# Mutating a minibinder against a Sphingomonas spore coat protein U/FanG domain

The target is a spore coat protein U/FanG domain-containing protein from Sphingomonas.

Target sequence: MARLAFCRASLGFAVLLASGGVANAATLSAPMTATLNMPTMCVVSSIANLDFGTGTADQTGAIPLTRATSSANMVCLNGTTYDVWLSSPNTSGGQRRMKNSAGNYINYMIGASGPGTDEYGRSQPTSTYYSNYGSVAIWNFYGTIPAQTGVPVGNYTDTLTFGIYY

Starting binder sequence: EDTKMLIYQDVKDGKKIDILQVTIDGKTQRDELPPELIAKIKKENPDENAFALAILSYMQENYEELAAKARKKIAARQ

The two are predicted to dock like this:
Amino acid sequence: MARLAFCRASLGFAVLLASGGVANAATLSAPMTATLNMPTMCVVSSIANLDFGTGTADQTGAIPLTRATSSANMVCLNGTTYDVWLSSPNTSGGQRRMKNSAGNYINYMIGASGPGTDEYGRSQPTSTYYSNYGSVAIWNFYGTIPAQTGVPVGNYTDTLTFGIYY
Amino acid sequence: EDTKMLIYQDVKDGKKIDILQVTIDGKTQRDELPPELIAKIKKENPDENAFALAILSYMQENYEELAAKARKKIAARQ
């Protein structure tokens, strides 16, 4: 009787049977783990300088509204969630600035979707995340120097980092 | 082990360079890539989209070597 009930219970909870004491069955098992590591990989394949060119000021240092554009191309492995930021090393009071060798500043802005705005987060972490699915994405840099007065002569620069957090 | 890789362009002494950044368990190693490597990839892939994807493929094909080199350099700094 016990041997017959044991044999019928071999179906694992085939359960069905009015018989089948799991407590009478012995099962040898060992756990096995299958794993796959999919590392995160991103490329910024190109990034162009934002070049406003040569400005012309009147004798008092008044300069007109000036615009320039550039971009960066990037791609990540499928399913990468990331954010982007654009450093602002010469910013004061929330205002991006370029600096000349004499320590003078000129105000400017960088937009992502269009000119006349300042849309990039300035350090990690930002509040906006994006997804990349293995296709090239373009990040635009719409530069604007608003009209300003009293700007001294010199070569104005700002050295930025375009950063990706992923 | 958590590994992240990024290839990007930077500027050094007014010239564009290509950087491999590898982060392993929160520790980051950056190395300049050989300019001839990137130039070859660009020559073989002149379309901008193809170029970006070819660099991504380079990282995938060379993952184990690139990660091992970075891990060794990170360990040497500690």

All structures and outcomes here are computed rather than measured, with each mutation's effect inferred from how a structure prediction model scores the interface.

## The second helix and the first strand

Round 1 mutates the binder's second helix with L56→A, which is predicted to diminish binding greatly. Leucine lies against a hydrophobic patch formed by target M41, V43, V75 and L77. With alanine, the binder can no longer be placed reliably, probably because a lone methyl group leaves the patch unfilled. The starting sequence remains the best design so far.

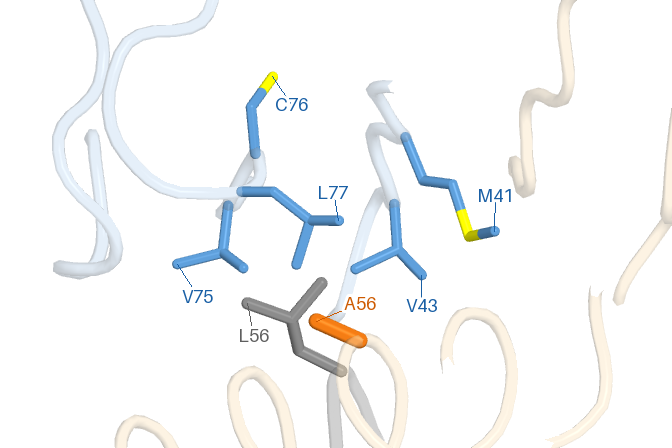
L56→A beside target M41, V43, V75 and L77, with the old side chain in gray, the new one in orange and target residues in blue. The close-ups each come from a single predicted structure, whose polar contacts are dashed; a bond that most other predictions lack is treated as absent in the text.

Round 2 combines E48→Y, F51→W and Y63→R, and the predicted effect is negative. Originally, binder E48 grazes target S46 and N73, F51 rests on target S45, and Y63 covers target P39 and M41. The mutant has no dependable pose, so contacts cannot say which change is responsible.

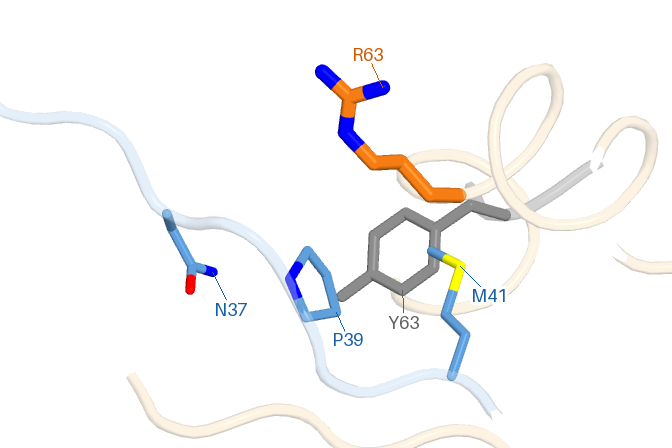
Y63→R near target N37, P39 and M41.

Round 3 tries M5→H, E48→Y and M59→W, and predicted affinity falls sharply. Binder M5, on the first strand, pairs its backbone with target T40 and C42 and leans on target M41, while binder M59 covers target M41, C42 and V43. The new complex is too uncertain to read. Replacing two flexible methionines with rigid rings may spoil the fit, though no mutation is isolated.

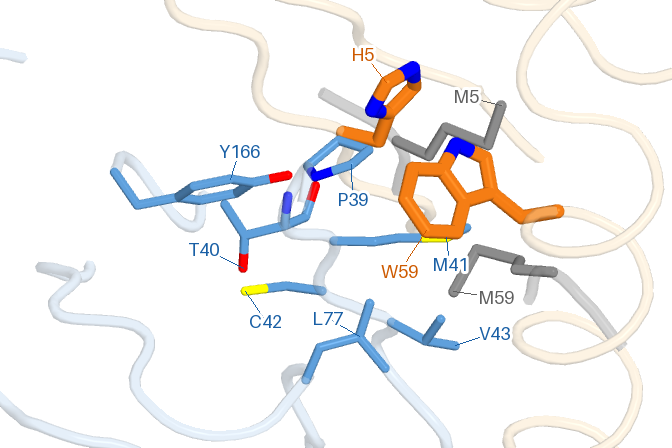
M5→H and M59→W around target T40, M41, C42 and V43.

Round 4 makes Y63→N, and predicted binding is essentially unchanged. Asparagine still reaches target M41 but gives up target P39, and binder Q60 loses its contact with target M41. The aromatic ring appears dispensable, but with no gain the mutation is not kept.

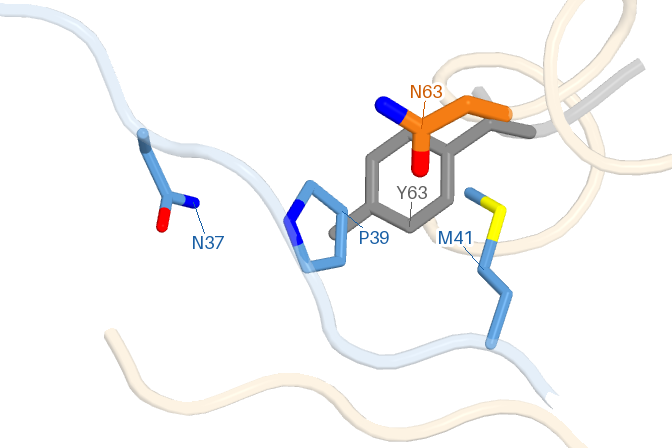
Y63→N beside target N37, P39 and M41.

Round 5 brings together K4→R, L6→P and Y63→A, a set expected to hurt binding severely. Beforehand, binder K4 lies against target T40 and Y166. Binder L6 touches target C42, V43 and Y166, and its backbone hydrogen-bonds to that tyrosine. Afterward, no convincing arrangement emerges. Proline is a plausible culprit, since it lacks an amide hydrogen and distorts strands, but it is not tested alone.

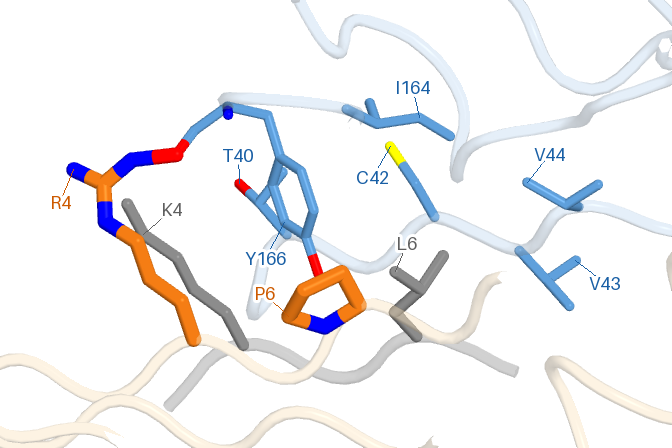
L6→P and K4→R near target T40, C42, V43 and Y166.

## Around target S45 and Y166

Round 6 tests F51→M, with a neutral predicted effect. Methionine rests on target S45 just as phenylalanine does, suggesting that this contact needs no ring. The binder keeps F51.

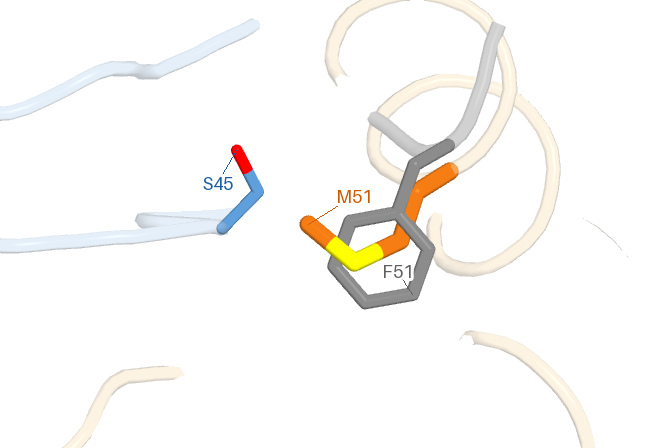
F51→M next to target S45.

Round 7 introduces K4→V, and predicted affinity holds steady. Valine retains the packing against target T40 and Y166 but cannot make lysine's hydrogen bond to the Y166 backbone. A new hydrogen bond from binder T23 to target Y166 may compensate. The mutation is set aside.

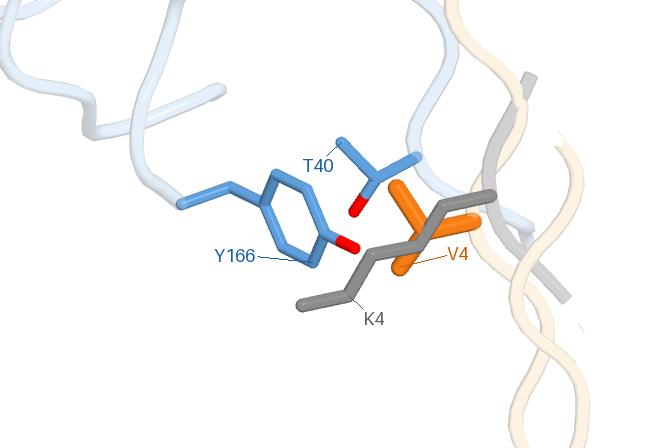
K4→V with target T40 and Y166.

Round 8 makes F51→Y, which is about level with the best design so far by the score. Tyrosine sits on target S45 as before, and its hydroxyl gains no hydrogen bond to the target. F51 stays.

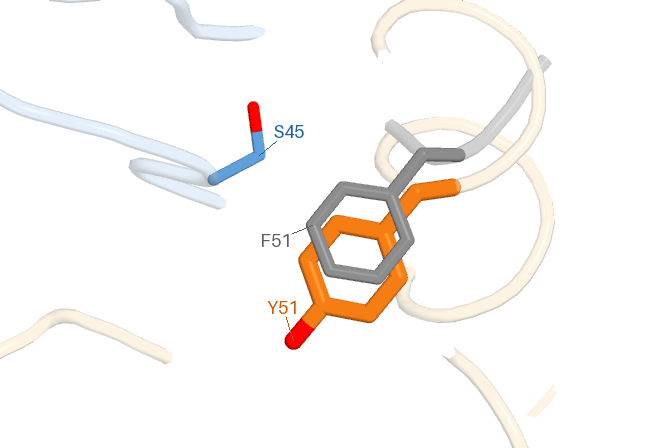
F51→Y next to target S45.

Round 9 combines L6→Y, K16→M and F51→Q, and predicted binding hardly moves. Binder Y6 trades target V43 for V44 and I164 and hydrogen-bonds to the backbone of target F162 and I164. Binder K42 also gains a bond to the backbone of target S45. Meanwhile, M16 loses lysine's bond to the backbone of target I47, and Q51 only brushes target S45. Gains and losses may cancel, and none of the three is kept.

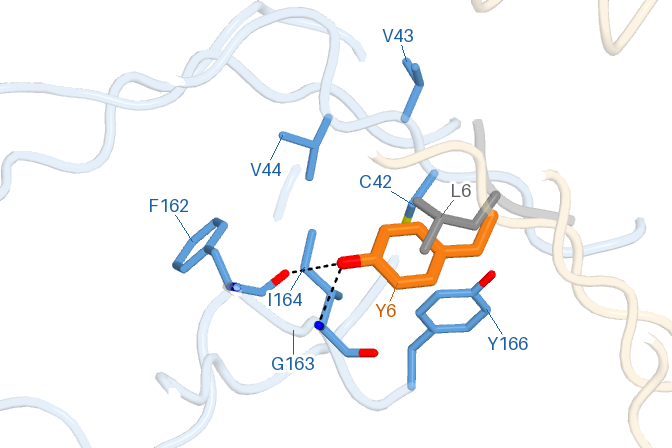
L6→Y among target C42, V44, F162, I164 and Y166.

## The surface around target P39, M41 and V75

Round 10 applies L56→W, M59→Y and Q60→R, and the result is far inferior by the score. The original residues all touch target M41 and together cover target C42, V43, V75 and L77. The mutant finds no reliable placement, perhaps because three larger side chains overcrowd a closely fitted surface.

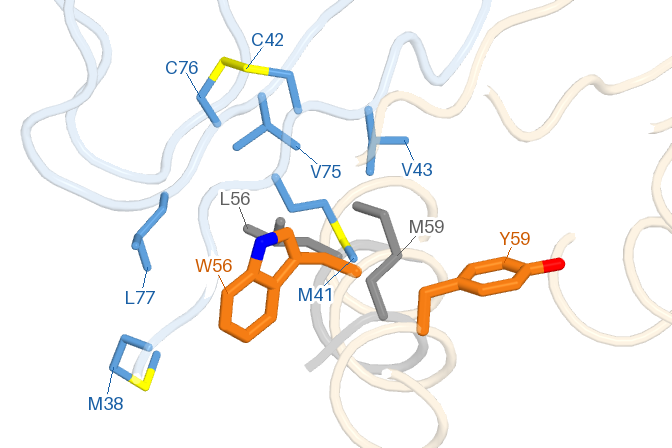
L56→W and M59→Y near target M41, V43, V75 and L77.

Round 11 tries Y63→F, which is expected neither to help nor to hurt. Phenylalanine preserves the contacts with target P39 and M41, so the hydroxyl seems to contribute little. The binder retains Y63.

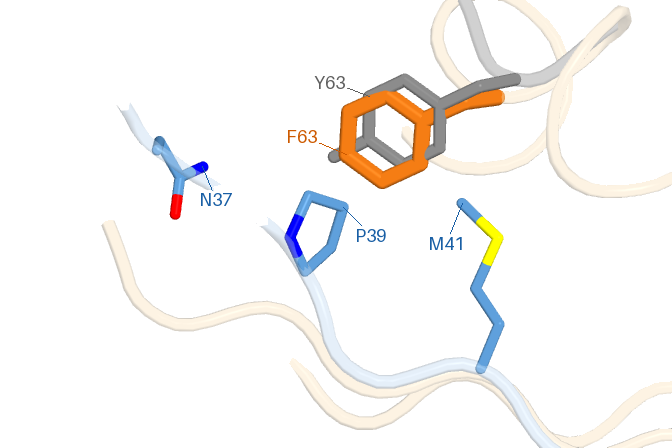
Y63→F beside target N37, P39 and M41.

Round 12 makes M5→Q, I7→L and L56→I, and predicted affinity falls. Binder Q5 and L7 maintain the strand pairing, L7 adds a contact with target V43, and I56 adds target C42 to leucine's partners. These contacts do not explain the decline.

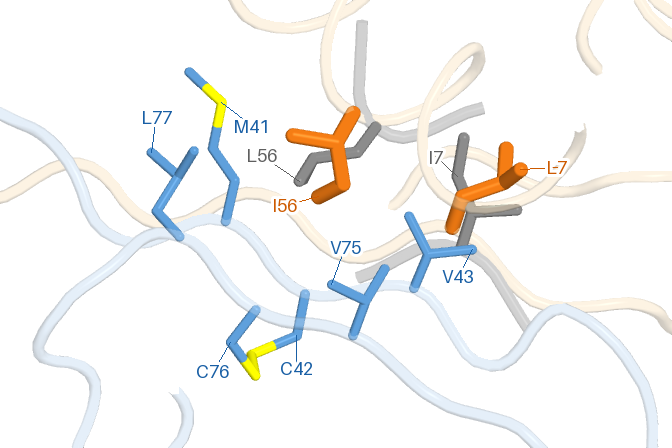
L56→I and I7→L around target M41, C42, V43, V75 and L77.

Round 13 tests L56→N, and the predicted effect is strongly negative. Leucine's packing against target M41, V43, V75 and L77 gives way to an uncertain complex. Asparagine is close to leucine in size but polar, so this result and the alanine one suggest that the site needs both bulk and hydrophobicity.

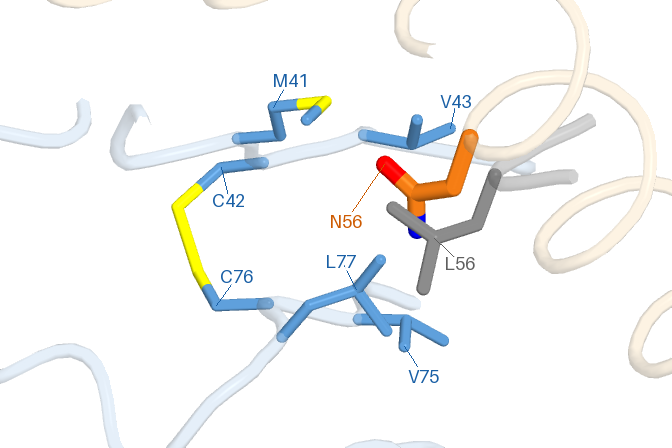
L56→N beside target M41, V43, V75 and L77.

Round 14 combines M5→Y, A52→L and L53→A, leaving predicted affinity about the same. Binder Y5 keeps the backbone pairing and reaches target P39. Binder L52 settles against target V43, S45, N73, V75 and V136, most of which alanine only skims. However, position 53 loses its faint contacts with target V75 and G134, and binder F51 leaves target S45. The added packing brings no net benefit, and the set is dropped.

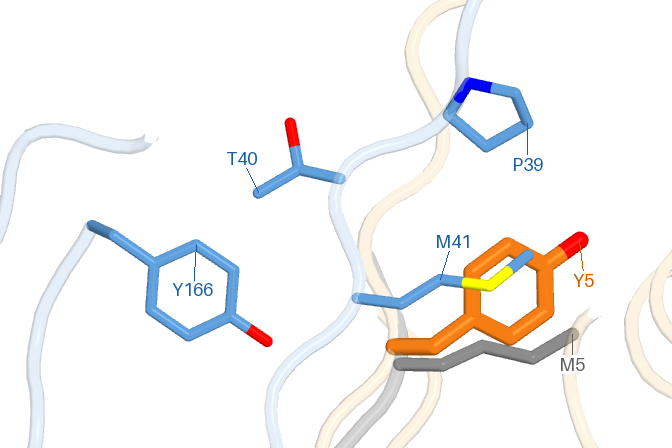
M5→Y near target P39, T40, M41 and Y166.

Round 15 introduces T3→V, with no appreciable change in predicted binding. Threonine makes only glancing contact with target P39 and T40, whereas valine sits against P39. This contact near the binder's terminus seems to matter little, and T3 stays.

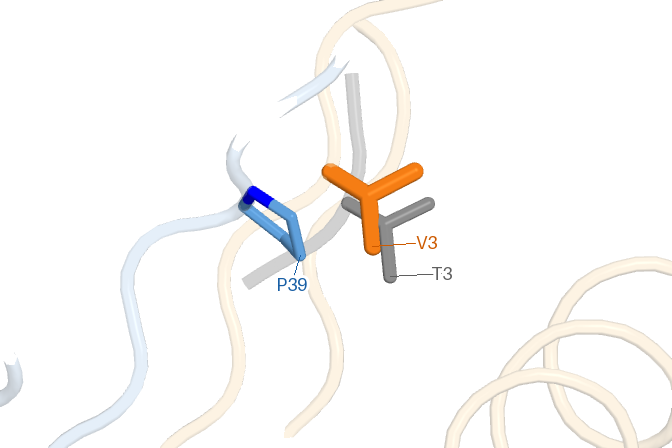
T3→V next to target P39.

Round 16 tries L56→I, Q60→V and Y63→W, which together are predicted to diminish binding. Binder I56 touches target V75, C76 and L77 but loses target M41 and V43. Binder V60 also loses target M41, while W63 keeps tyrosine's partners. Thinner coverage of the patch may be the cause. Both designs with I56 fare worse, hinting that leucine's shape matters, though each carries other mutations.

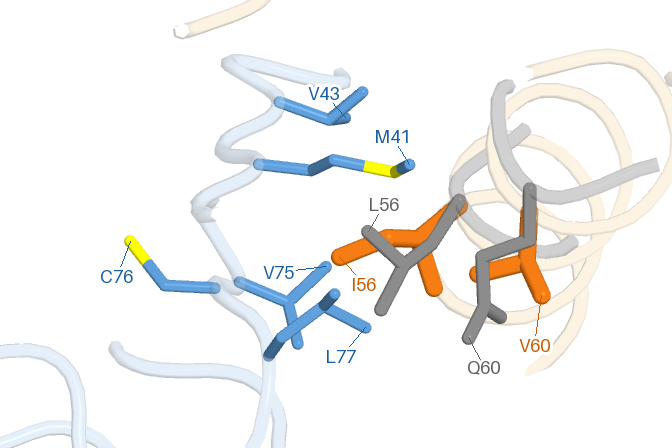
L56→I and Q60→V around target M41, V43, V75, C76 and L77.

## The target loop at S46 and I47

Round 17 makes E48→D in the still unchanged starting design, and it is predicted to boost binding. Glutamate scarcely reaches target S46 and N73. Aspartate nestles against S46 and hydrogen-bonds to it, while its backbone bonds to N73. Binder Q9 also gains a hydrogen bond to the backbone of target S46, and binder N49 gains one to target N73. The charge is the same, so the shorter side chain probably positions its carboxylate better for this polar loop. This becomes the best design so far.

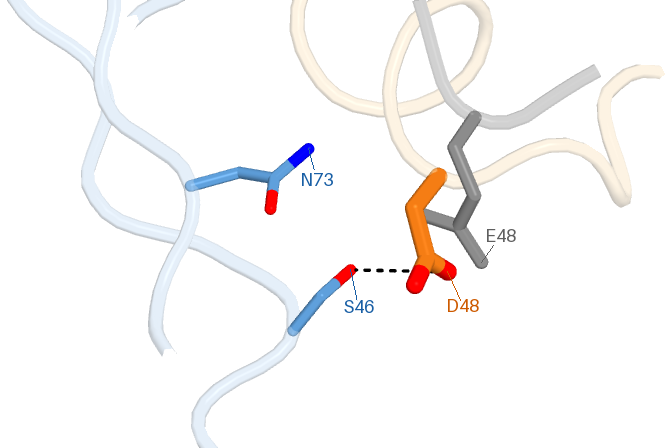
E48→D with target S46 and N73.

Round 18 adds Q9→E, Q21→E and I55→L to the D48 design, and predicted affinity rises. Binder E9 keeps glutamine's hydrogen bonds to the backbone of target S46 and I47 and now also lies against target S45 and I47. On the binder's second strand, E21 lightly touches target Y166, where glutamine has no lasting contact. Binder L55 meets target V43 as isoleucine does, and binder M5 regains the packing on target M41 seen at the start. A closer fit at the loop may contribute, but the credit cannot be divided. All three mutations are kept.

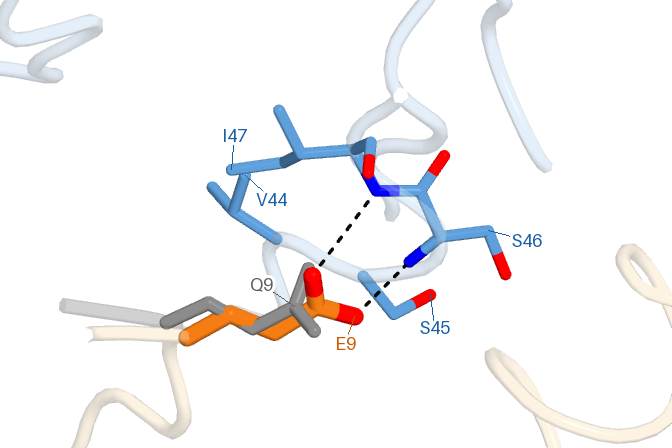
Q9→E beside target V44, S45, S46 and I47.

## The whole interface

The best design overall carries Q9→E, Q21→E, E48→D and I55→L. It is far superior to the start by the score, and its interface is predicted with confidence.

Final binder sequence: EDTKMLIYEDVKDGKKIDILEVTIDGKTQRDELPPELIAKIKKENPDDNAFALALLSYMQENYEELAAKARKKIAARQ

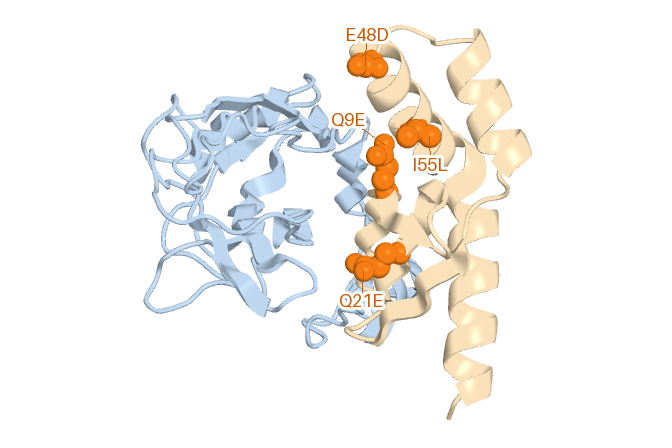
The final complex, with the target in pale blue, the binder in pale orange and side chains that differ from the start as orange spheres.

The predictions favor a binder that pairs a strand with the target and lays a helix over the neighboring hydrophobic patch. Binder positions 3, 5 and 7 make backbone hydrogen bonds along target T40, C42 and V44, while K4 and L6 rest against target Y166. On the helix, the clearest preference is for a medium-sized hydrophobic side chain at position 56, with leucine the best of those tried against target M41, V43, V75 and L77. Binder L55, M59 and Q60 surround it.

At the target's S46 and I47 loop and nearby N73, the predictions favor well-placed hydrogen-bonding groups: a short aspartate at binder position 48, accompanied by N49 and by E9, whose benefit is seen only together with E21 and L55. Binder positions 3, 4, 51 and 63 accept the single substitutions tried without gaining from them.

The predictions argue most directly against a small or polar residue at position 56. On the weaker evidence of combined mutations, they also disfavor proline in the pairing strand and bulky aromatics at positions 56 and 59. Extra contacts alone do not guarantee stronger predicted binding.